The starting design was a 125-residue nanobody modelled against helices of a DOG1 domain-containing protein from cotton (Gossypium). All structures and binding effects described here came from computer models, and none was measured. Residues are numbered sequentially along each chain, not by an antibody convention.

Target sequence: MMREKEQKSIKEGQRQVGAKLQAINYECGQLRRETNRIIQQTATTQIRLALMFNILKAREEGDFAKAHQLTALLREVVAMDELIAQI

Starting nanobody: QVQLVESGGGVVQPGRSLRLSCAASGSILSILLMGWYRQAPGKQRELVASIITGGGRTNYADSVKGRFTISRDNSKNTMYLQMNSLKPEDTAVYYCYALASVLDSSGNEVLEVYWGQGTQVTVSS

Computed backbone of the complex, before any changes:
Amino acid sequence: MMREKEQKSIKEGQRQVGAKLQAINYECGQLRRETNRIIQQTATTQIRLALMFNILKAREEGDFAKAHQLTALLREVVAMDELIAQI
Amino acid sequence: QVQLVESGGGVVQPGRSLRLSCAASGSILSILLMGWYRQAPGKQRELVASIITGGGRTNYADSVKGRFTISRDNSKNTMYLQMNSLKPEDTAVYYCYALASVLDSSGNEVLEVYWGQGTQVTVSS
Repeated sequence: MMREKEQKSIKEGQRQVGAKLQAINYECGQLRRETNRIIQQTATTQIRLALMFNILKAREEGDFAKAHQLTALLREVVAMDELIAQI
Repeated sequence: QVQLVESGGGVVQPGRSLRLSCAASGSILSILLMGWYRQAPGKQRELVASIITGGGRTNYADSVKGRFTISRDNSKNTMYLQMNSLKPEDTAVYYCYALASVLDSSGNEVLEVYWGQGTQVTVSS
């Protein structure tokens, strides 16, 4: 009787720890997903800013062929950003 | 003096697969974006697929979605295009391109666009 109550108390404690671990694992998974999403958004934002600056620089230097090429690439990156926002 | 070298083109029957490679070499600080365009005779160049280095995001033309897969090996500055279920409509010269950060003659970081020479892919019965 006493040993049975002690075993039930131990099993309940183990179950409670297991539940807390599962909740922590779930929160870590959500944080990892959010972190990955932010990393991807940051990468595309940095590329967009770099492209915008280099397009302006190319136009100031009179290199309109380069400016045209970079503008086409900027449109590709913008399209990827819209896809990322949907996900 | 940055170079892109394509390989893997050829002649195949419809329904078969090819894998294109594009290796970038030279004095490159980083590669931001790589991709493939193709040009069939009498047509304008069209985007096939592209990949952003950070995060690995990809973009595909509607005509190749589900059949083509772009991937990248960052350690080798090499990009791949796996082309499955090839159709006669996929016949074209395939060009790889890269948007890369390099140093100019003054030591400043600048972005440049580089193109490969193209590789012929022919799909015919």

In CDR1, the binder's Leu32 and Leu33 rested on target Ile47 and Leu73, respectively. In CDR2, Ile52, Arg57 and Asn59 together covered target Gln40, Thr44, Ile47, Met80 and Ile84, while the Gly55 backbone hydrogen-bonded to target Gln40. In CDR3, Leu99 and Leu111 lay across target Ala50, Leu51, Asn54 and Leu73, and Glu112 formed a salt bridge with target Lys66. Binder Tyr37 and Tyr97 both hydrogen-bonded to target Glu76. Each new design was made from, and compared with, the best one so far, called the parent.

## Design 1: R57Y

Binding-wise, the R57Y variant was predicted to be impaired. In CDR2, tyrosine kept the arginine's contacts with target Gln40 and Ile84 and added Met80, but binder Leu111 lost its backbone hydrogen bond to target Asn54. The rigid ring may have unsettled the fit elsewhere.

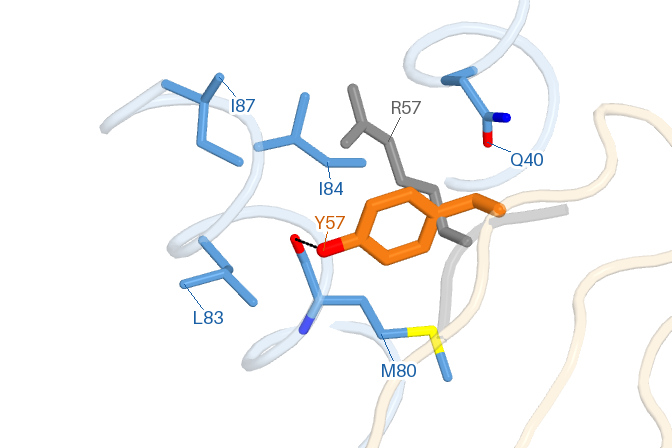
R57Y near target Gln40, Met80 and Ile84, with the old side chain gray, the new one orange and target residues blue. The close-ups each come from a single predicted structure, whose polar contacts are dashed; a bond that most other predictions lack is treated as absent in the text.

## Design 2: S50T and G55T

With S50T and G55T, the binder's engagement with the target was expected to suffer. In the parent's CDR2, Ser50 grazed target Glu76 and Met80, and the Gly55 backbone bonded to target Gln40. The variant could not be placed reliably. Threonine branches close to the backbone and might crowd either site, but the two effects were not separated.

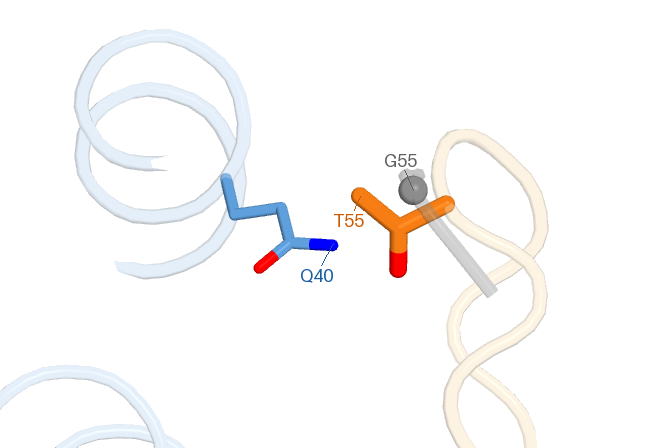
G55T beside target Gln40.

## Design 3: I51W and D104E

Introducing I51W and D104E weakened predicted binding. Binder Ile51 had only brushed target Met80, and binder Asp104 had no consistent partner, so contacts explain little. The model settled on no clear arrangement, perhaps because the large tryptophan disturbed CDR2 itself.

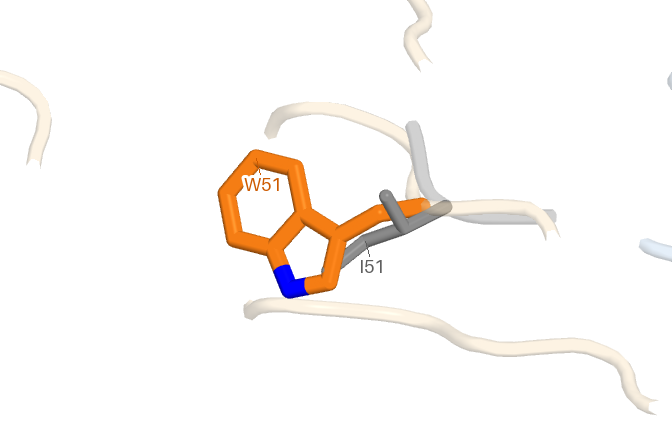
I51W, with no target residue close enough to draw.

## Design 4: Y97W

Y97W rendered the binder less potent at binding in the model. Tyr97 in CDR3 had lain against target Leu73 and hydrogen-bonded to target Glu76. Tryptophan is larger and lacks the hydroxyl, which may explain why the variant found no dependable position.

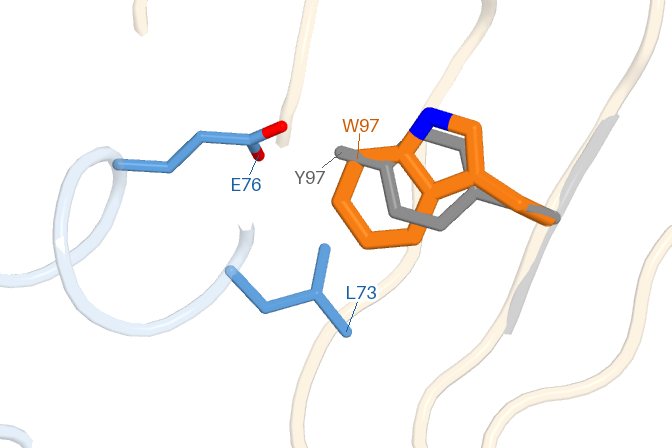
Y97W near target Leu73 and Glu76, with the variant laid onto the parent's pose.

## Design 5: L32D, I52V and N59S

For the variant with L32D, I52V and N59S, predicted binding was severely impaired. Binder Leu32 and Ile52 had both touched target Ile47, while Ile52 and Asn59 covered target Met80. No trustworthy complex emerged. Placing a charge beside this nonpolar patch while shortening two side chains plausibly stripped away its cover.

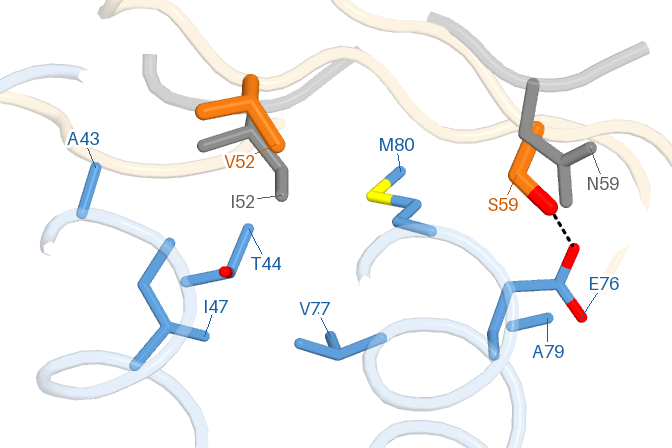
I52V and N59S near target Thr44, Ile47 and Met80.

## Design 6: L111W

When the binder took on L111W, its modelled engagement was roughly preserved. Tryptophan in CDR3 kept target Ala50 and the backbone bond to Asn54, but gave up Leu51 and the bond to Lys66. Binder Leu32 gained target Gln46, and binder Leu33 and Leu99 gained target Ile47, while hydrogen bonds to target Glu76 and Gln40 disappeared. Gains and losses apparently cancelled, so the parent was kept.

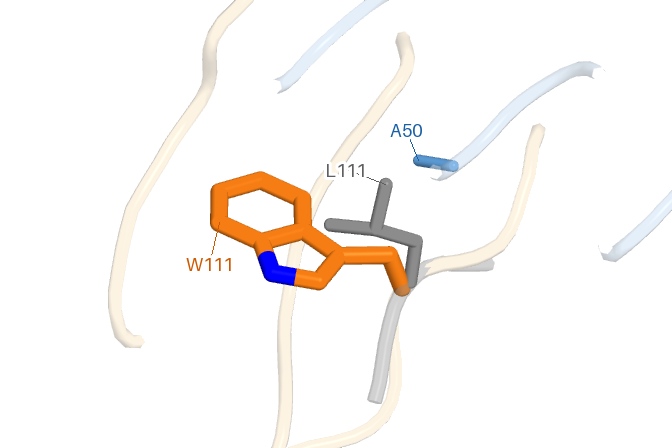
L111W beside target Ala50, with the old binder laid onto the new pose.

## Design 7: S50R, L111F and E112R

Once S50R, L111F and E112R were introduced, binding was predicted to weaken. The variant's placement was uncertain. E112R put a positive charge where the binder had paired with target Lys66, and S50R put a long, charged side chain near target Met80. Either could have hurt, leaving the effect of Phe111 unknown.

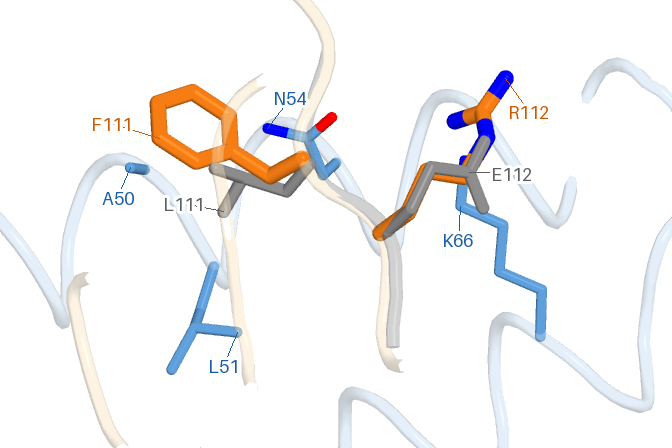
L111F and E112R near target Ala50, Leu51, Asn54 and Lys66, with the variant laid onto the parent's pose.

## Design 8: G55S

G55S made the binder a less potent partner by prediction. Glycine had reached target Gln40 through its backbone, and with serine the model gave no reliable complex. A small polar side chain may have disturbed the CDR2 loop without burying enough surface to compensate.

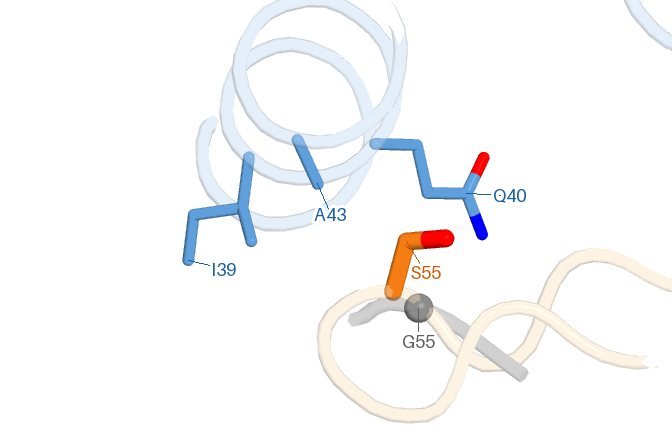
G55S near target Ile39, Gln40 and Ala43.

## Design 9: R57M

In binding terms, the R57M variant was computed to be improved. Methionine retained target Gln40 and Ile84 and added Met80, although binder Gly55 lost its bond to Gln40. Tyrosine had reached the same residues and fared worse, so the advantage probably lay in a flexible, uncharged chain that could mould to nonpolar neighbours. This design became the parent.

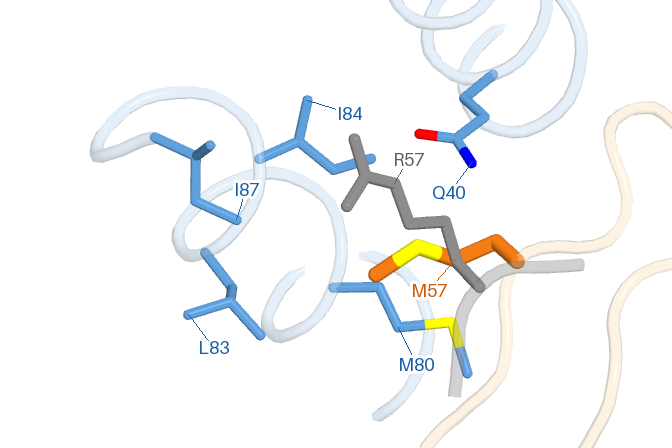
R57M near target Gln40, Met80, Leu83 and Ile84.

## Design 10: G54R and L111F

With G54R and L111F, the binder's engagement was expected to be enhanced. Arg54 in CDR2 only skimmed target Ile39 and Ala43. Phe111 held target Ala50 and the backbone bond to Asn54, but lost the leucine's other contacts. The whole binder shifted: its Leu32, Leu33 and Leu47 gained target Gln46, Ile47 and Ala72, respectively, while its Leu33 and Leu99 left target Leu73 and the salt bridge to Lys66 broke. The new seating may have mattered more than any single contact. Both substitutions were carried forward.

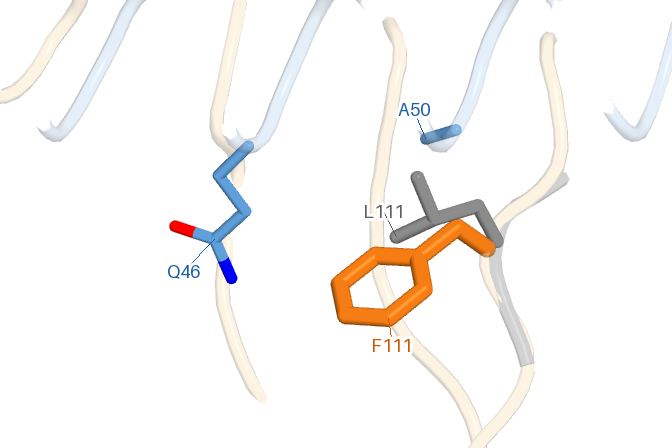
L111F near target Gln46 and Ala50, with the old binder laid onto the new pose.

## Design 11: L33F, S50P and G55L

Introducing L33F, S50P and G55L improved predicted binding. Binder Leu33 had touched only target Ile47, whereas phenylalanine spanned Ile47, Leu73 and Val77. Pro50 sat against target Glu76 and Met80, and Leu55 against target Gln40 and Ala43, where their predecessors made only glancing contact. Binder Arg54 also settled onto target Ala43, though binder Leu47 left target Ala72. All three substitutions added nonpolar surface, a likely source of the shared gain, and all entered the new parent.

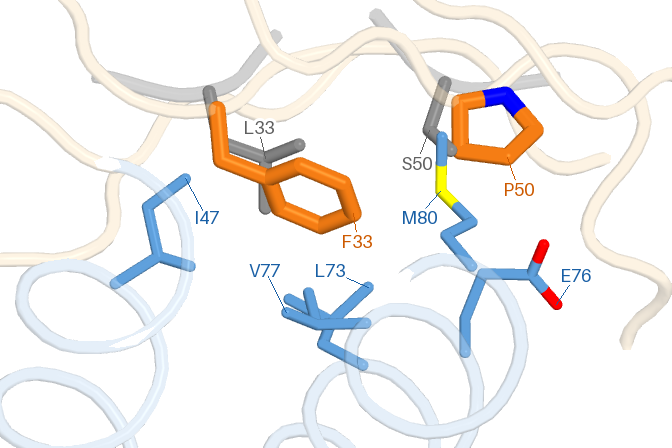
L33F and S50P near target Ile47, Leu73, Glu76, Val77 and Met80.

## Design 12: F33N, L99F and F111R

F33N, L99F and F111R together rendered the binder far less potent in the prediction. The three parent residues had covered target Ile47, Ala50, Leu51, Leu73 and Val77, and the variant had no credible placement. Asparagine and arginine are poor partners for such a hydrophobic surface, and Phe99 may have been too bulky.

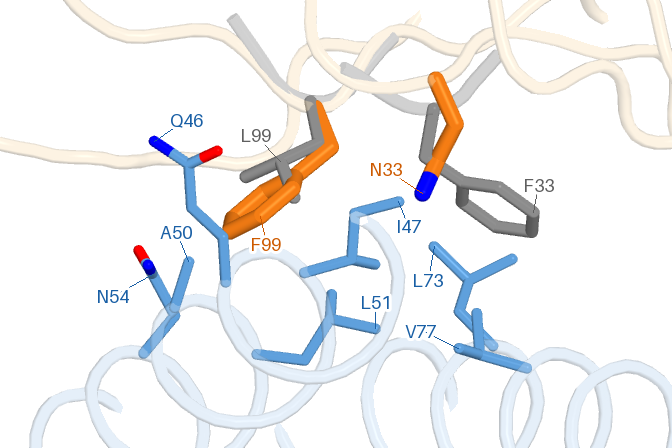
F33N and L99F near target Ile47, Ala50, Leu51 and Leu73, with the variant laid onto the parent's pose.

## Design 13: L32R, L55I and L99P

Binding-wise, the variant with L32R, L55I and L99P was modelled as greatly impaired. Binder Leu32 and Leu99 had both contacted target Ile47, and binder Leu55 had covered target Gln40 and Ala43. No convincing complex formed. Arginine brought charge to a nonpolar patch and proline could have distorted CDR3, so the milder isoleucine change could not be judged.

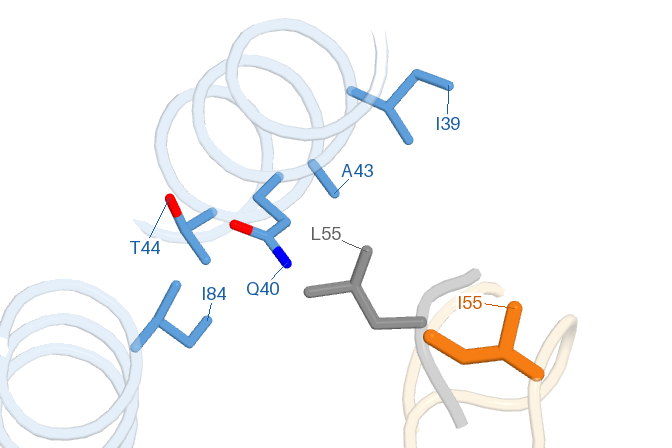
L55I near target Gln40 and Ala43, with the variant laid onto the parent's pose.

## Design 14: F33R and N59R

When the binder took on F33R and N59R, its predicted engagement fell sharply. Phe33 had filled the patch at target Ile47, Leu73 and Val77, while Asn59 touched target Met80 and hydrogen-bonded to Glu76. The model could not position the variant with confidence. Burying two charges probably cost more than any pairing with target Glu76 could repay.

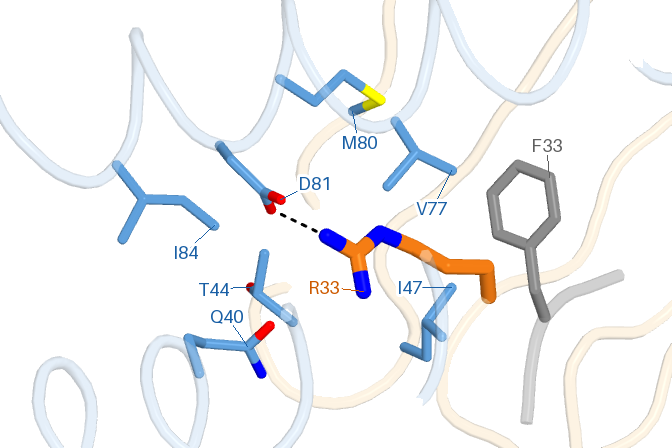
F33R near target Ile47, Val77 and Met80.

## Design 15: L55T and L99S

With L55T and L99S introduced, binding was predicted to weaken greatly. The binder's Leu55 had covered target Gln40 and Ala43, and its Leu99 target Ile47, Ala50 and Leu51. No well-defined complex remained, plausibly because the shorter, polar replacements left gaps at both sites.

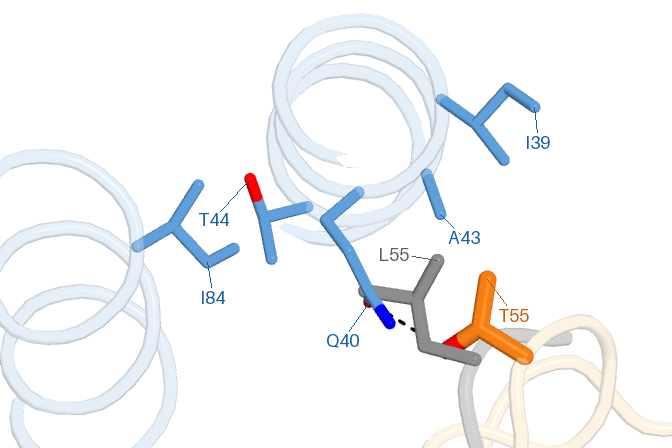
L55T near target Gln40 and Ala43.

## Design 16: R54A

R54A left the binder about as potent as before in the model. Arginine had rested on target Ala43, which alanine scarcely reached. The arginine side chain thus seemed dispensable, hinting that design 10 owed more to Phe111 or to the loss of glycine. The parent was retained.

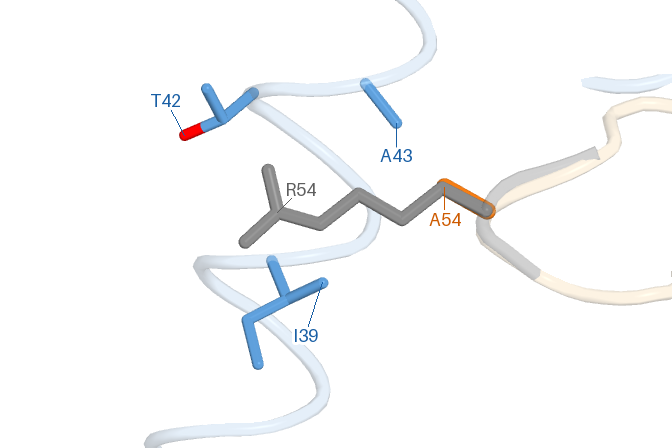
R54A near target Ile39, Thr42 and Ala43.

## Design 17: F33L, L55S and V113L

For the variant with F33L, L55S and V113L, computed binding was strongly impaired. Binder Leu33 kept target Ile47 but lost Leu73 and Val77. Binder Ser55 hydrogen-bonded to target Gln40 but no longer covered Ala43. In CDR3, Leu113 kept target Leu70 and added Leu73. The new contacts apparently could not offset the packing lost at binder positions 33 and 55.

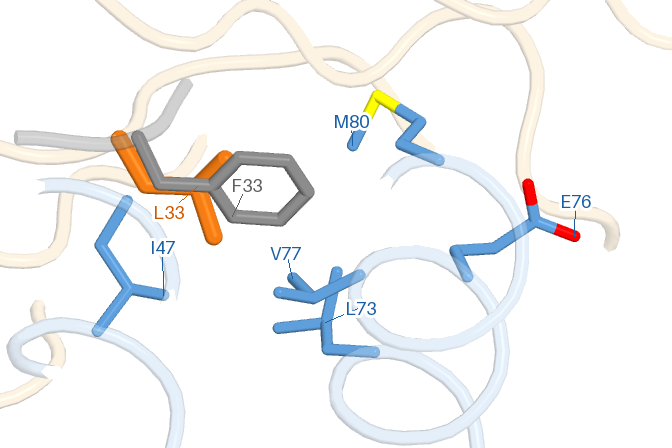
F33L near target Ile47, Leu73 and Val77.

## The resulting design and its lessons

The best was design 11, which carried L33F, S50P, G54R, G55L, R57M and L111F. It was predicted to bind far better than the start, with moderate confidence in the modelled interface.

Final nanobody: QVQLVESGGGVVQPGRSLRLSCAASGSILSILFMGWYRQAPGKQRELVAPIITRLGMTNYADSVKGRFTISRDNSKNTMYLQMNSLKPEDTAVYYCYALASVLDSSGNEVFEVYWGQGTQVTVSS

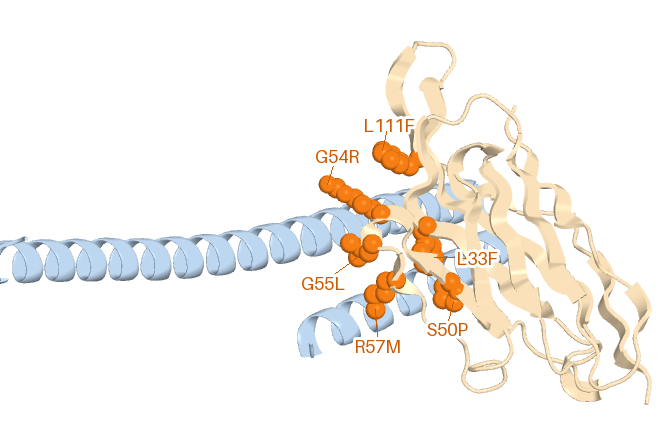
The whole final complex, with the target pale blue, the binder pale orange and side chains that differ from the start as orange spheres.

The predictions favored broad nonpolar cover of the target's helices. Around target Ile47, Ala50, Leu51, Leu73 and Val77, the preferred binder had phenylalanine at 33 and 111, leucine at 32 and 99, and tyrosine at 97. Around target Met80 and Ile84, it had compact Pro50, aliphatic Ile52 and flexible Met57, and its Leu55 covered target Gln40 and Ala43. Polar links completed the interface, from binder Asn59 to target Glu76, the binder's Phe111 backbone to target Asn54, and binder Glu112 to target Lys57. Binder position 54 accepted either arginine or alanine.

The predictions disfavored Tyr57, Trp97 and Ser55, each tested alone in the binder. They also went against designs with charged or small polar residues at binder positions 32, 33, 99 or 111, although that evidence came from combined substitutions. Overall, they favored hydrophobic side chains shaped to each patch over extra charge or sheer bulk.